# Reading a minibinder interface on an SCP2 domain

The target is an SCP2 domain-containing protein from Actinomycetes: MASLEQCRAAAEQLAARLRGDPATDKEPPDPDLIAAARVDRTLSCRLTDLGGFLSARLRDGALENITARAGEPPNPRADIRLAMTGDDLLRLADGSLALAAAMASGRVRVNASFKDLLRLRTLL

The starting design is a 79-residue minibinder: SLDDEEFEIGAPLSPLKKEIIEEVLKEAKKKGKITKKELKKIVKRIAKKRAKNKDERAKLKFLLHFYVVHSGEVEIVDN

Modelled complex:
Amino acid sequence: MASLEQCRAAAEQLAARLRGDPATDKEPPDPDLIAAARVDRTLSCRLTDLGGFLSARLRDGALENITARAGEPPNPRADIRLAMTGDDLLRLADGSLALAAAMASGRVRVNASFKDLLRLRTLL
Amino acid sequence: SLDDEEFEIGAPLSPLKKEIIEEVLKEAKKKGKITKKELKKIVKRIAKKRAKNKDERAKLKFLLHFYVVHSGEVEIVDN
């Protein structure tokens, strides 16, 4: 079972991949993904098995200000709201679970405006 | 606009949504291997048939395409 701190660290790993940090030695993000991620949106991720959540901001193609707290996300709600187990977040971070497949199978739930989902579909 | 309306992916699908997804899968599987362009045509036609208006059609097209592509039940080729 994952801890809140493990989940926060996993989110930092995901943020690093999105930035294309030199330390990852990964291919840089697709230019279309960079253009699509120009939105400025708040995110929350409820960790359904831990009684906690992550908060972050997606801005200028980067995931910023990642925090982990116990309890439920506060009002006003984030623009983009995810729900998953802490273990599945770790699997997303280590690459053993693909986000789109997890969403289609119901392992990851996403709530957002339709416009925001269209903007972000290239990240799937 | 309806583009600002809330949309959910990954939640349990209504019986109607499941039925429509199965309709797309049934047609896509008749072709064996299917191109991305062919799948989009099937999705557009079924969404136009089943949606009540243009905005619901756009949302249904997205949903059908997403679930069929990521279902693992259809071999999609684009060579």

No one has measured binding here; all structures and outcomes come from computation.

At the site, the binder's first strand pairs with target residues V110 to A112, near target arginines R77, R81 and R109. The binder's third helix lies across a hydrophobic surface that includes target A100, M103, A104, F114 and L118. All substitutions are in the binder, each made on the best design so far, the current lead.

## 1. I21->L

Does I21->L outperform the starting design at binding? No, they are predicted to perform alike. Neither side chain at this first-helix position keeps contact with the target, and isoleucine stays.

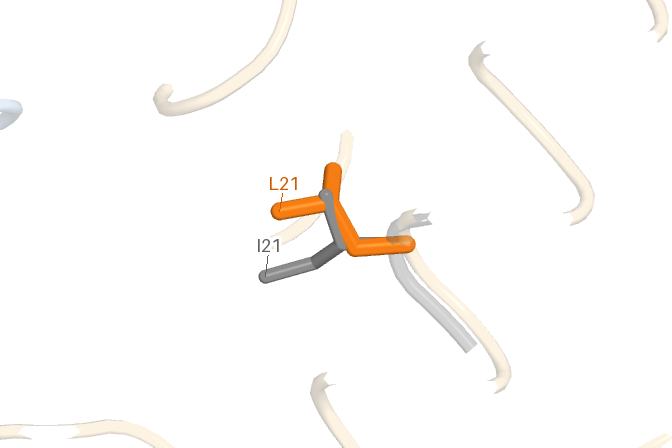
I21->L, with the old side chain gray and the new one orange; target residues, blue in these close-ups, are too distant to appear. Only one of the repeated predictions is pictured each time, with dashes for its possible hydrogen bonds; the description keeps to bonds found in a majority of the models.

## 2. E5->Y/E6->Q/F7->L

What should we expect of E5->Y/E6->Q/F7->L? Binding is likely much impaired. Neutral Q6 gives up the salt bridges to target R77 and R81, while L7 no longer packs against target F114. Y5 and L7 keep their backbone hydrogen bonds, though binder D3 loses its own. Lost charge pairing and aromatic packing may both contribute.

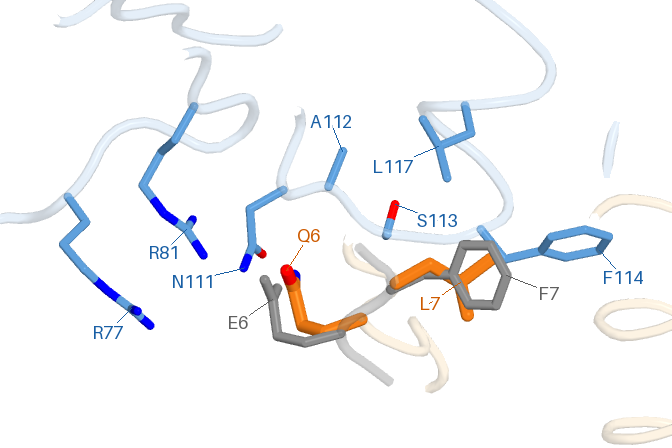
F7->L and E6->Q beside target R77, R81, A112, F114 and L117.

## 3. A58->G

Is A58->G a stronger binder than the current lead? No, it is predicted to be equivalent. Both residues only graze target F114 from the third helix, so the methyl group probably adds little. The lead is unchanged.

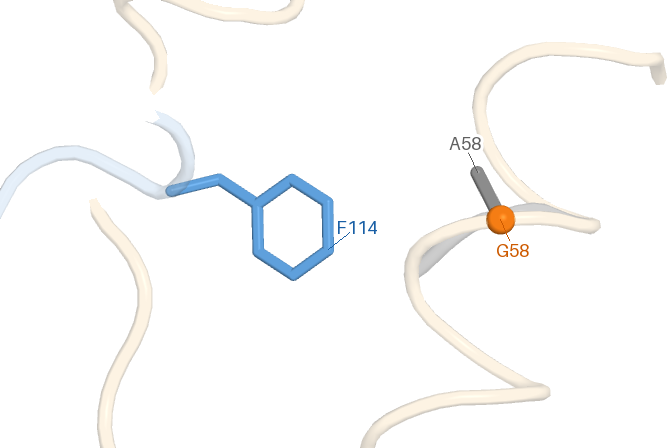
A58->G near target F114.

## 4. F66->M

Is binding preserved, improved or reduced following F66->M? It is sharply reduced in the prediction. From the third helix, the ring spans target A100, M103, A104 and L124; methionine reaches only M103. Binder D3 and E5 also lose backbone hydrogen bonds. A flexible chain seems a poor replacement for a broad, flat ring here.

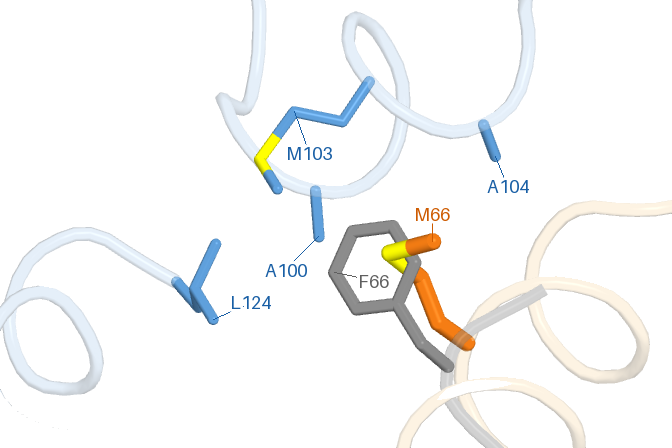
F66->M with target A100, M103, A104 and L124.

## 5. F62->M

Would F62->M, one helical turn away, be a gain or a loss? Neither, by prediction. Methionine covers target F114 and L118 as phenylalanine does, although binder F66 slips off target L124. Hydrophobic bulk apparently suffices at 62, but with no advantage, the lead keeps F62.

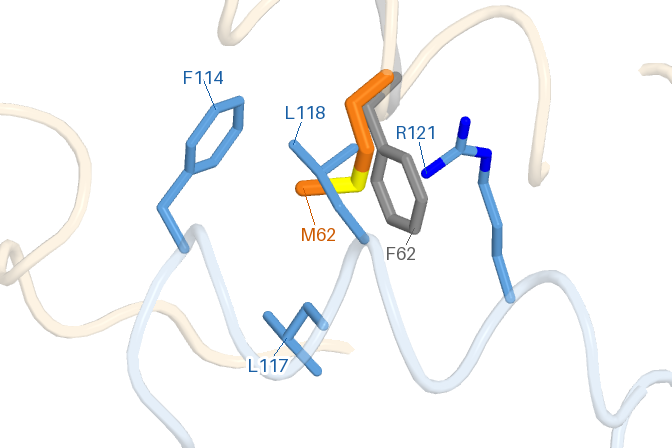
F62->M with target F114, L117, L118 and R121.

## 6. F7->L/I9->N/F66->L

Does F7->L/I9->N/F66->L outperform the current lead? No, it is predicted to underperform badly, with no reliable placement on the target. Two interface rings disappear, and polar asparagine replaces the isoleucine lying against target M103 and L117. The combined loss of hydrophobic contact is a plausible cause.

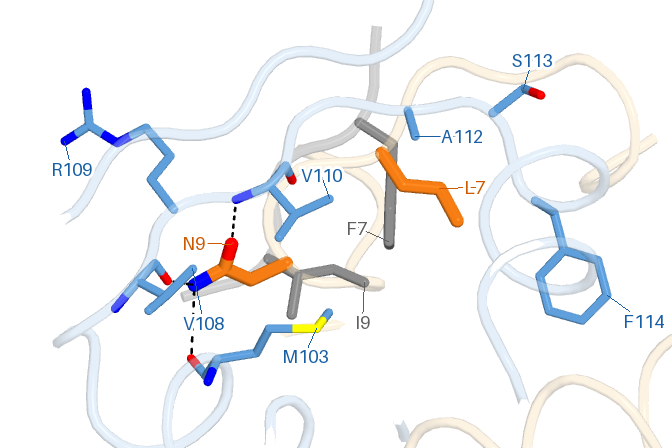
I9->N and F7->L with target M103, V110, A112 and F114.

## 7. I9->T/F62->P/H70->R

What is the expected outcome of I9->T/F62->P/H70->R? Binding is likely severely impaired, and the docking is too uncertain to read contacts from. Threonine offers less hydrophobic surface, proline tends to break helices, and arginine puts a charge where histidine meets target A100. Any of these could be responsible.

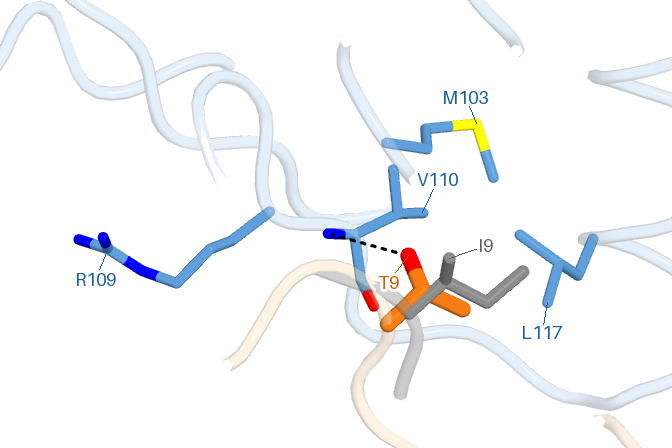
I9->T with target M103, R109, V110 and L117.

## 8. D3->Y/K40->R/A58->M

Is D3->Y/K40->R/A58->M a stronger binder? Yes, it is predicted to be stronger, and it becomes the current lead. In the N-terminal loop, Y3 keeps the backbone hydrogen bond to target K115 and adds packing against F114, K115 and L118. Binder R40 stays off the target and M58 only brushes F114, while K59 and F66 each shed a contact. The new ring is an attractive explanation, but this variant cannot separate the three substitutions.

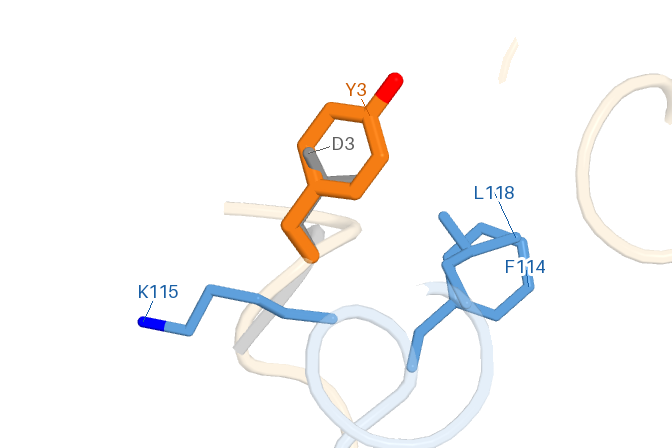
D3->Y with target F114, K115 and L118.

## 9. E5->A/F7->V/I9->E

Is binding preserved, improved or reduced following E5->A/F7->V/I9->E? The prediction is a large reduction, with no trustworthy bound arrangement. Valine is much shorter than the ring that reaches target F114 and L117, and glutamate would bring a charge against target M103. Both could destabilize the strand's docking.

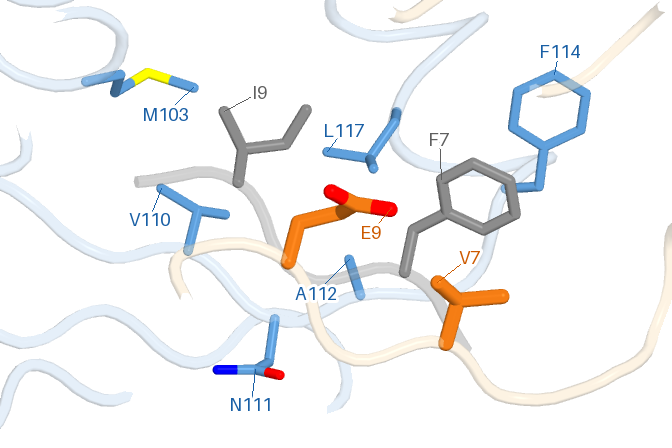
F7->V and I9->E laid onto the earlier design's pose, with target M103, V110, A112, F114 and L117.

## 10. G10->E

Would G10->E be a gain or a loss? A large predicted loss. Just past the strand, glycine lies close to target M103, G106, V108 and R109; glutamate stays near only M103. Neighboring binder residues find new contacts, but E8 loses its hydrogen bond to target N111 and F66 leaves target A104. The loop may need glycine's small size or backbone freedom.

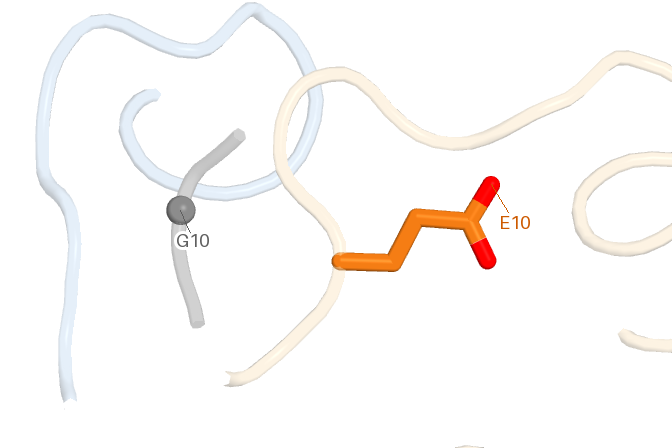
G10->E, with the old binder laid onto the new pose and no target residue near enough to draw.

## 11. Y3->R/E6->D/F62->Y

Does Y3->R/E6->D/F62->Y outperform the current lead? No, it is predicted to underperform. D6 retains the salt bridges to target R77 and R81, though not the packing on R77, and Y62 still covers target F114 and L118. R3 loses all steady contact, and binder L2 leaves F114. The detached loop is a suspect, though not an isolated one.

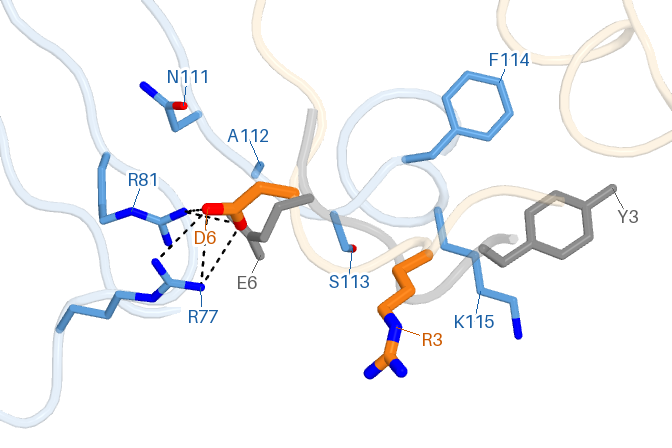
E6->D and Y3->R with target R77, R81, F114 and K115.

## 12. F66->Y

What should we expect of F66->Y? Binding is likely greatly impaired. Tyrosine keeps the packing on target A100, M103 and A104, and even adds a hydrogen bond to the A100 backbone. These contacts do not explain the drop; perhaps burying the hydroxyl costs more than that bond repays.

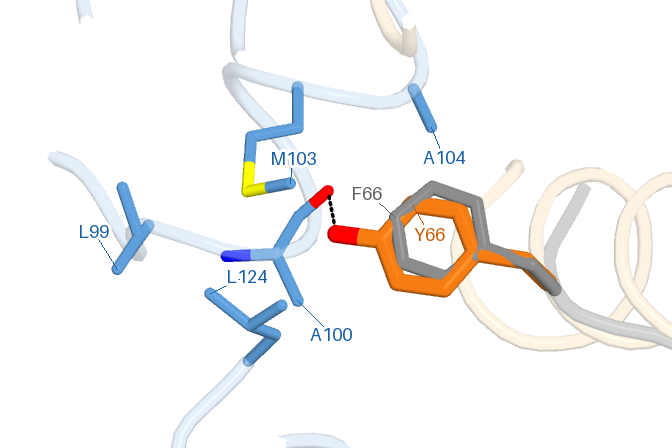
F66->Y with target L99, A100, M103, A104 and L124.

## 13. L2->V

Is L2->V a stronger binder? Yes, it is predicted to be stronger, and it takes over as the current lead. Leucine packs against target F114, whereas valine only skims it, and binder M58 and K59 now settle against that ring. The shorter loop residue may leave the helix room to approach.

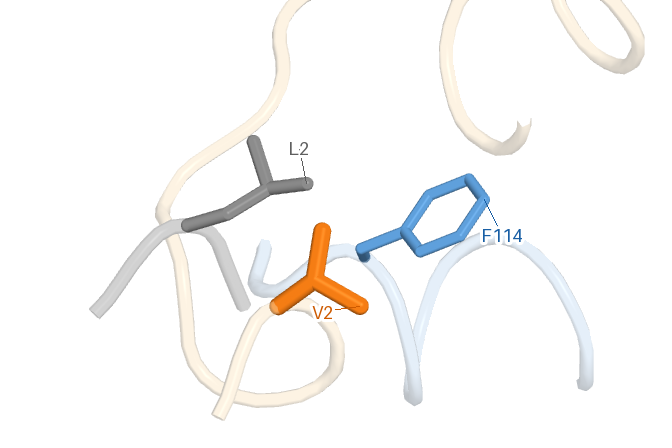
L2->V near target F114.

## 14. V2->I/I9->M/P12->A

Is binding preserved, improved or reduced following V2->I/I9->M/P12->A? It is predicted to fall steeply. I2 packs against target F114, M9 retains isoleucine's contacts, and A12 loses only a glancing touch with target R109. The contacts offer little explanation, though losing a strand-favoring isoleucine and a rigid proline could loosen the binder.

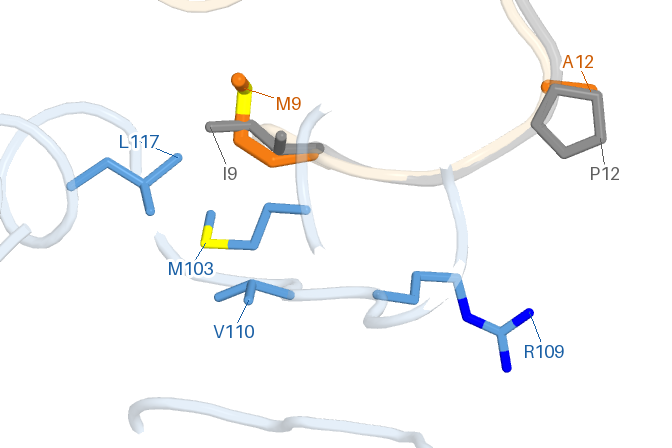
I9->M and P12->A with target M103, R109, V110 and L117.

## 15. Y3->S/F62->W/F66->M

Would Y3->S/F62->W/F66->M be a gain or a loss? A heavy predicted loss. S3 lets go of the target, bulky W62 trades target L118 for R121, and M66 holds only target A104. Since F66->M alone was already costly, we cannot tell how much the other two matter.

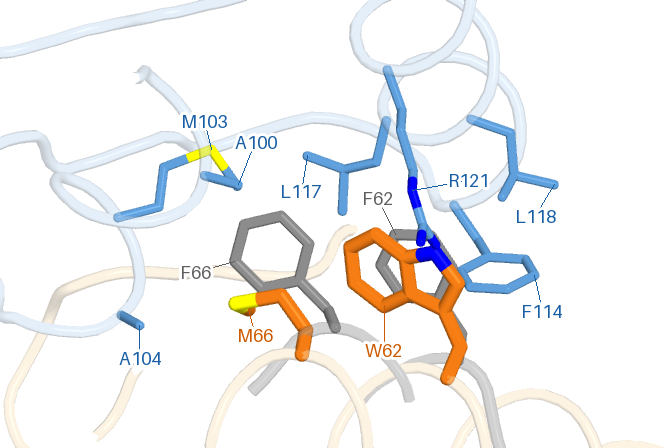
F62->W and F66->M with target A100, M103, A104, F114, L118 and R121.

## 16. L63->M

Does L63->M outperform the current lead? No, their predicted binding is alike. Although this position sits in the third helix, neither residue makes lasting contact with the target. Leucine stays.

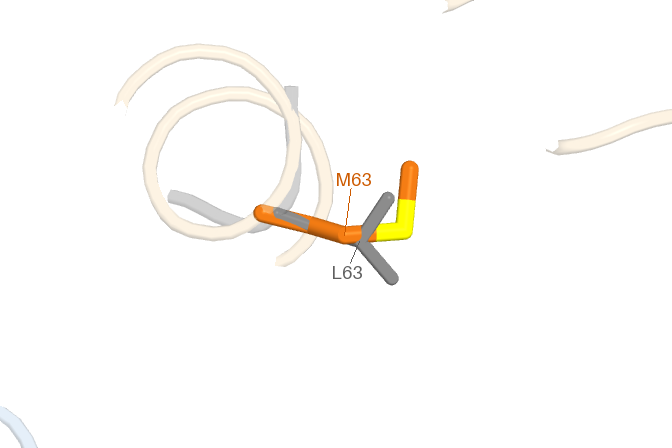
L63->M, with no target residue close enough to show.

## 17. D4->S/F62->Y/F66->P

What is the expected outcome of D4->S/F62->Y/F66->P? Binding is likely far weaker, and no dependable complex emerges. D4 only brushes target S113, and Y62 has kept its packing before. Proline is the likeliest cause, since it removes the ring over target A100, M103 and A104 and may kink the helix.

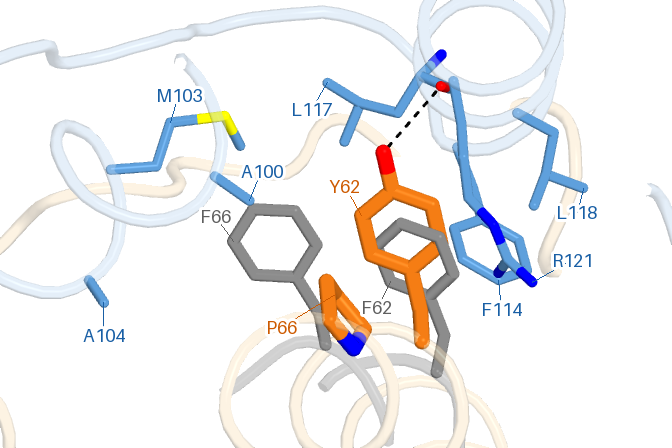
F62->Y and F66->P with target A100, M103, A104, F114 and L118.

## 18. Y3->D

Is Y3->D a stronger binder? No, it is predicted to be weaker, so tyrosine stays. Aspartate keeps the backbone hydrogen bonds to target F114 and K115 and packs on K115, but the ring's packing on F114 and L118 is gone. This lone reversal supports a contribution from the tyrosine side chain itself.

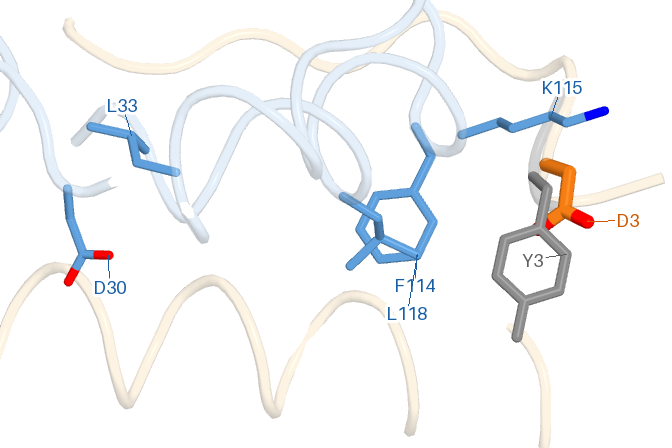
Y3->D with target D30, L33, F114, K115 and L118.

## What the predictions favor

The best design overall carries L2->V/D3->Y/K40->R/A58->M: SVYDEEFEIGAPLSPLKKEIIEEVLKEAKKKGKITKKELRKIVKRIAKKRAKNKDERMKLKFLLHFYVVHSGEVEIVDN

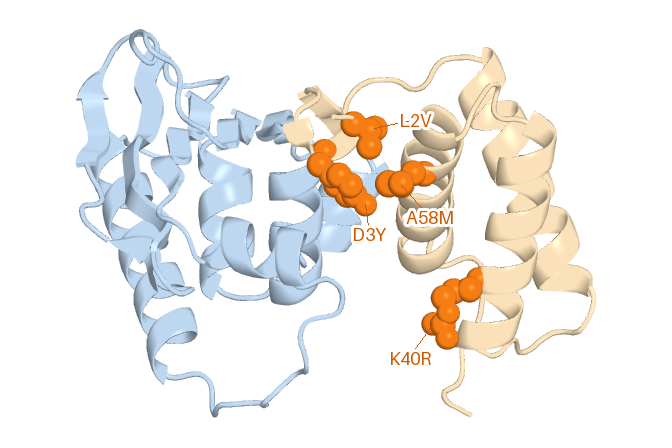
The final complex, with the target pale blue, the binder pale orange and side chains that differ from the start as orange spheres.

This design is predicted to bind better than the start, with a confidently modelled interface. The predictions favor surrounding target F114 with hydrophobic binder side chains: tyrosine at 3, phenylalanine at 7, and phenylalanine or methionine at 62, with valine preferred to leucine at 2. Over target A100, M103 and A104, they favor phenylalanine at binder position 66, flanked by Y67 and H70.

Along the binder's strand, the favored designs keep backbone pairing through F7 and I9, with I9 against target M103 and L117. Acidic residues at 6 and 8 meet the target's arginines, and glycine follows at 10. The preferences at 6, 7 and 9 rest on combined substitutions, and position 8 is never varied.

The predictions argue most directly against methionine or tyrosine at 66, glutamate at 10 and aspartate at 3. Less directly, they discourage polar residues at 9 and proline in the third helix.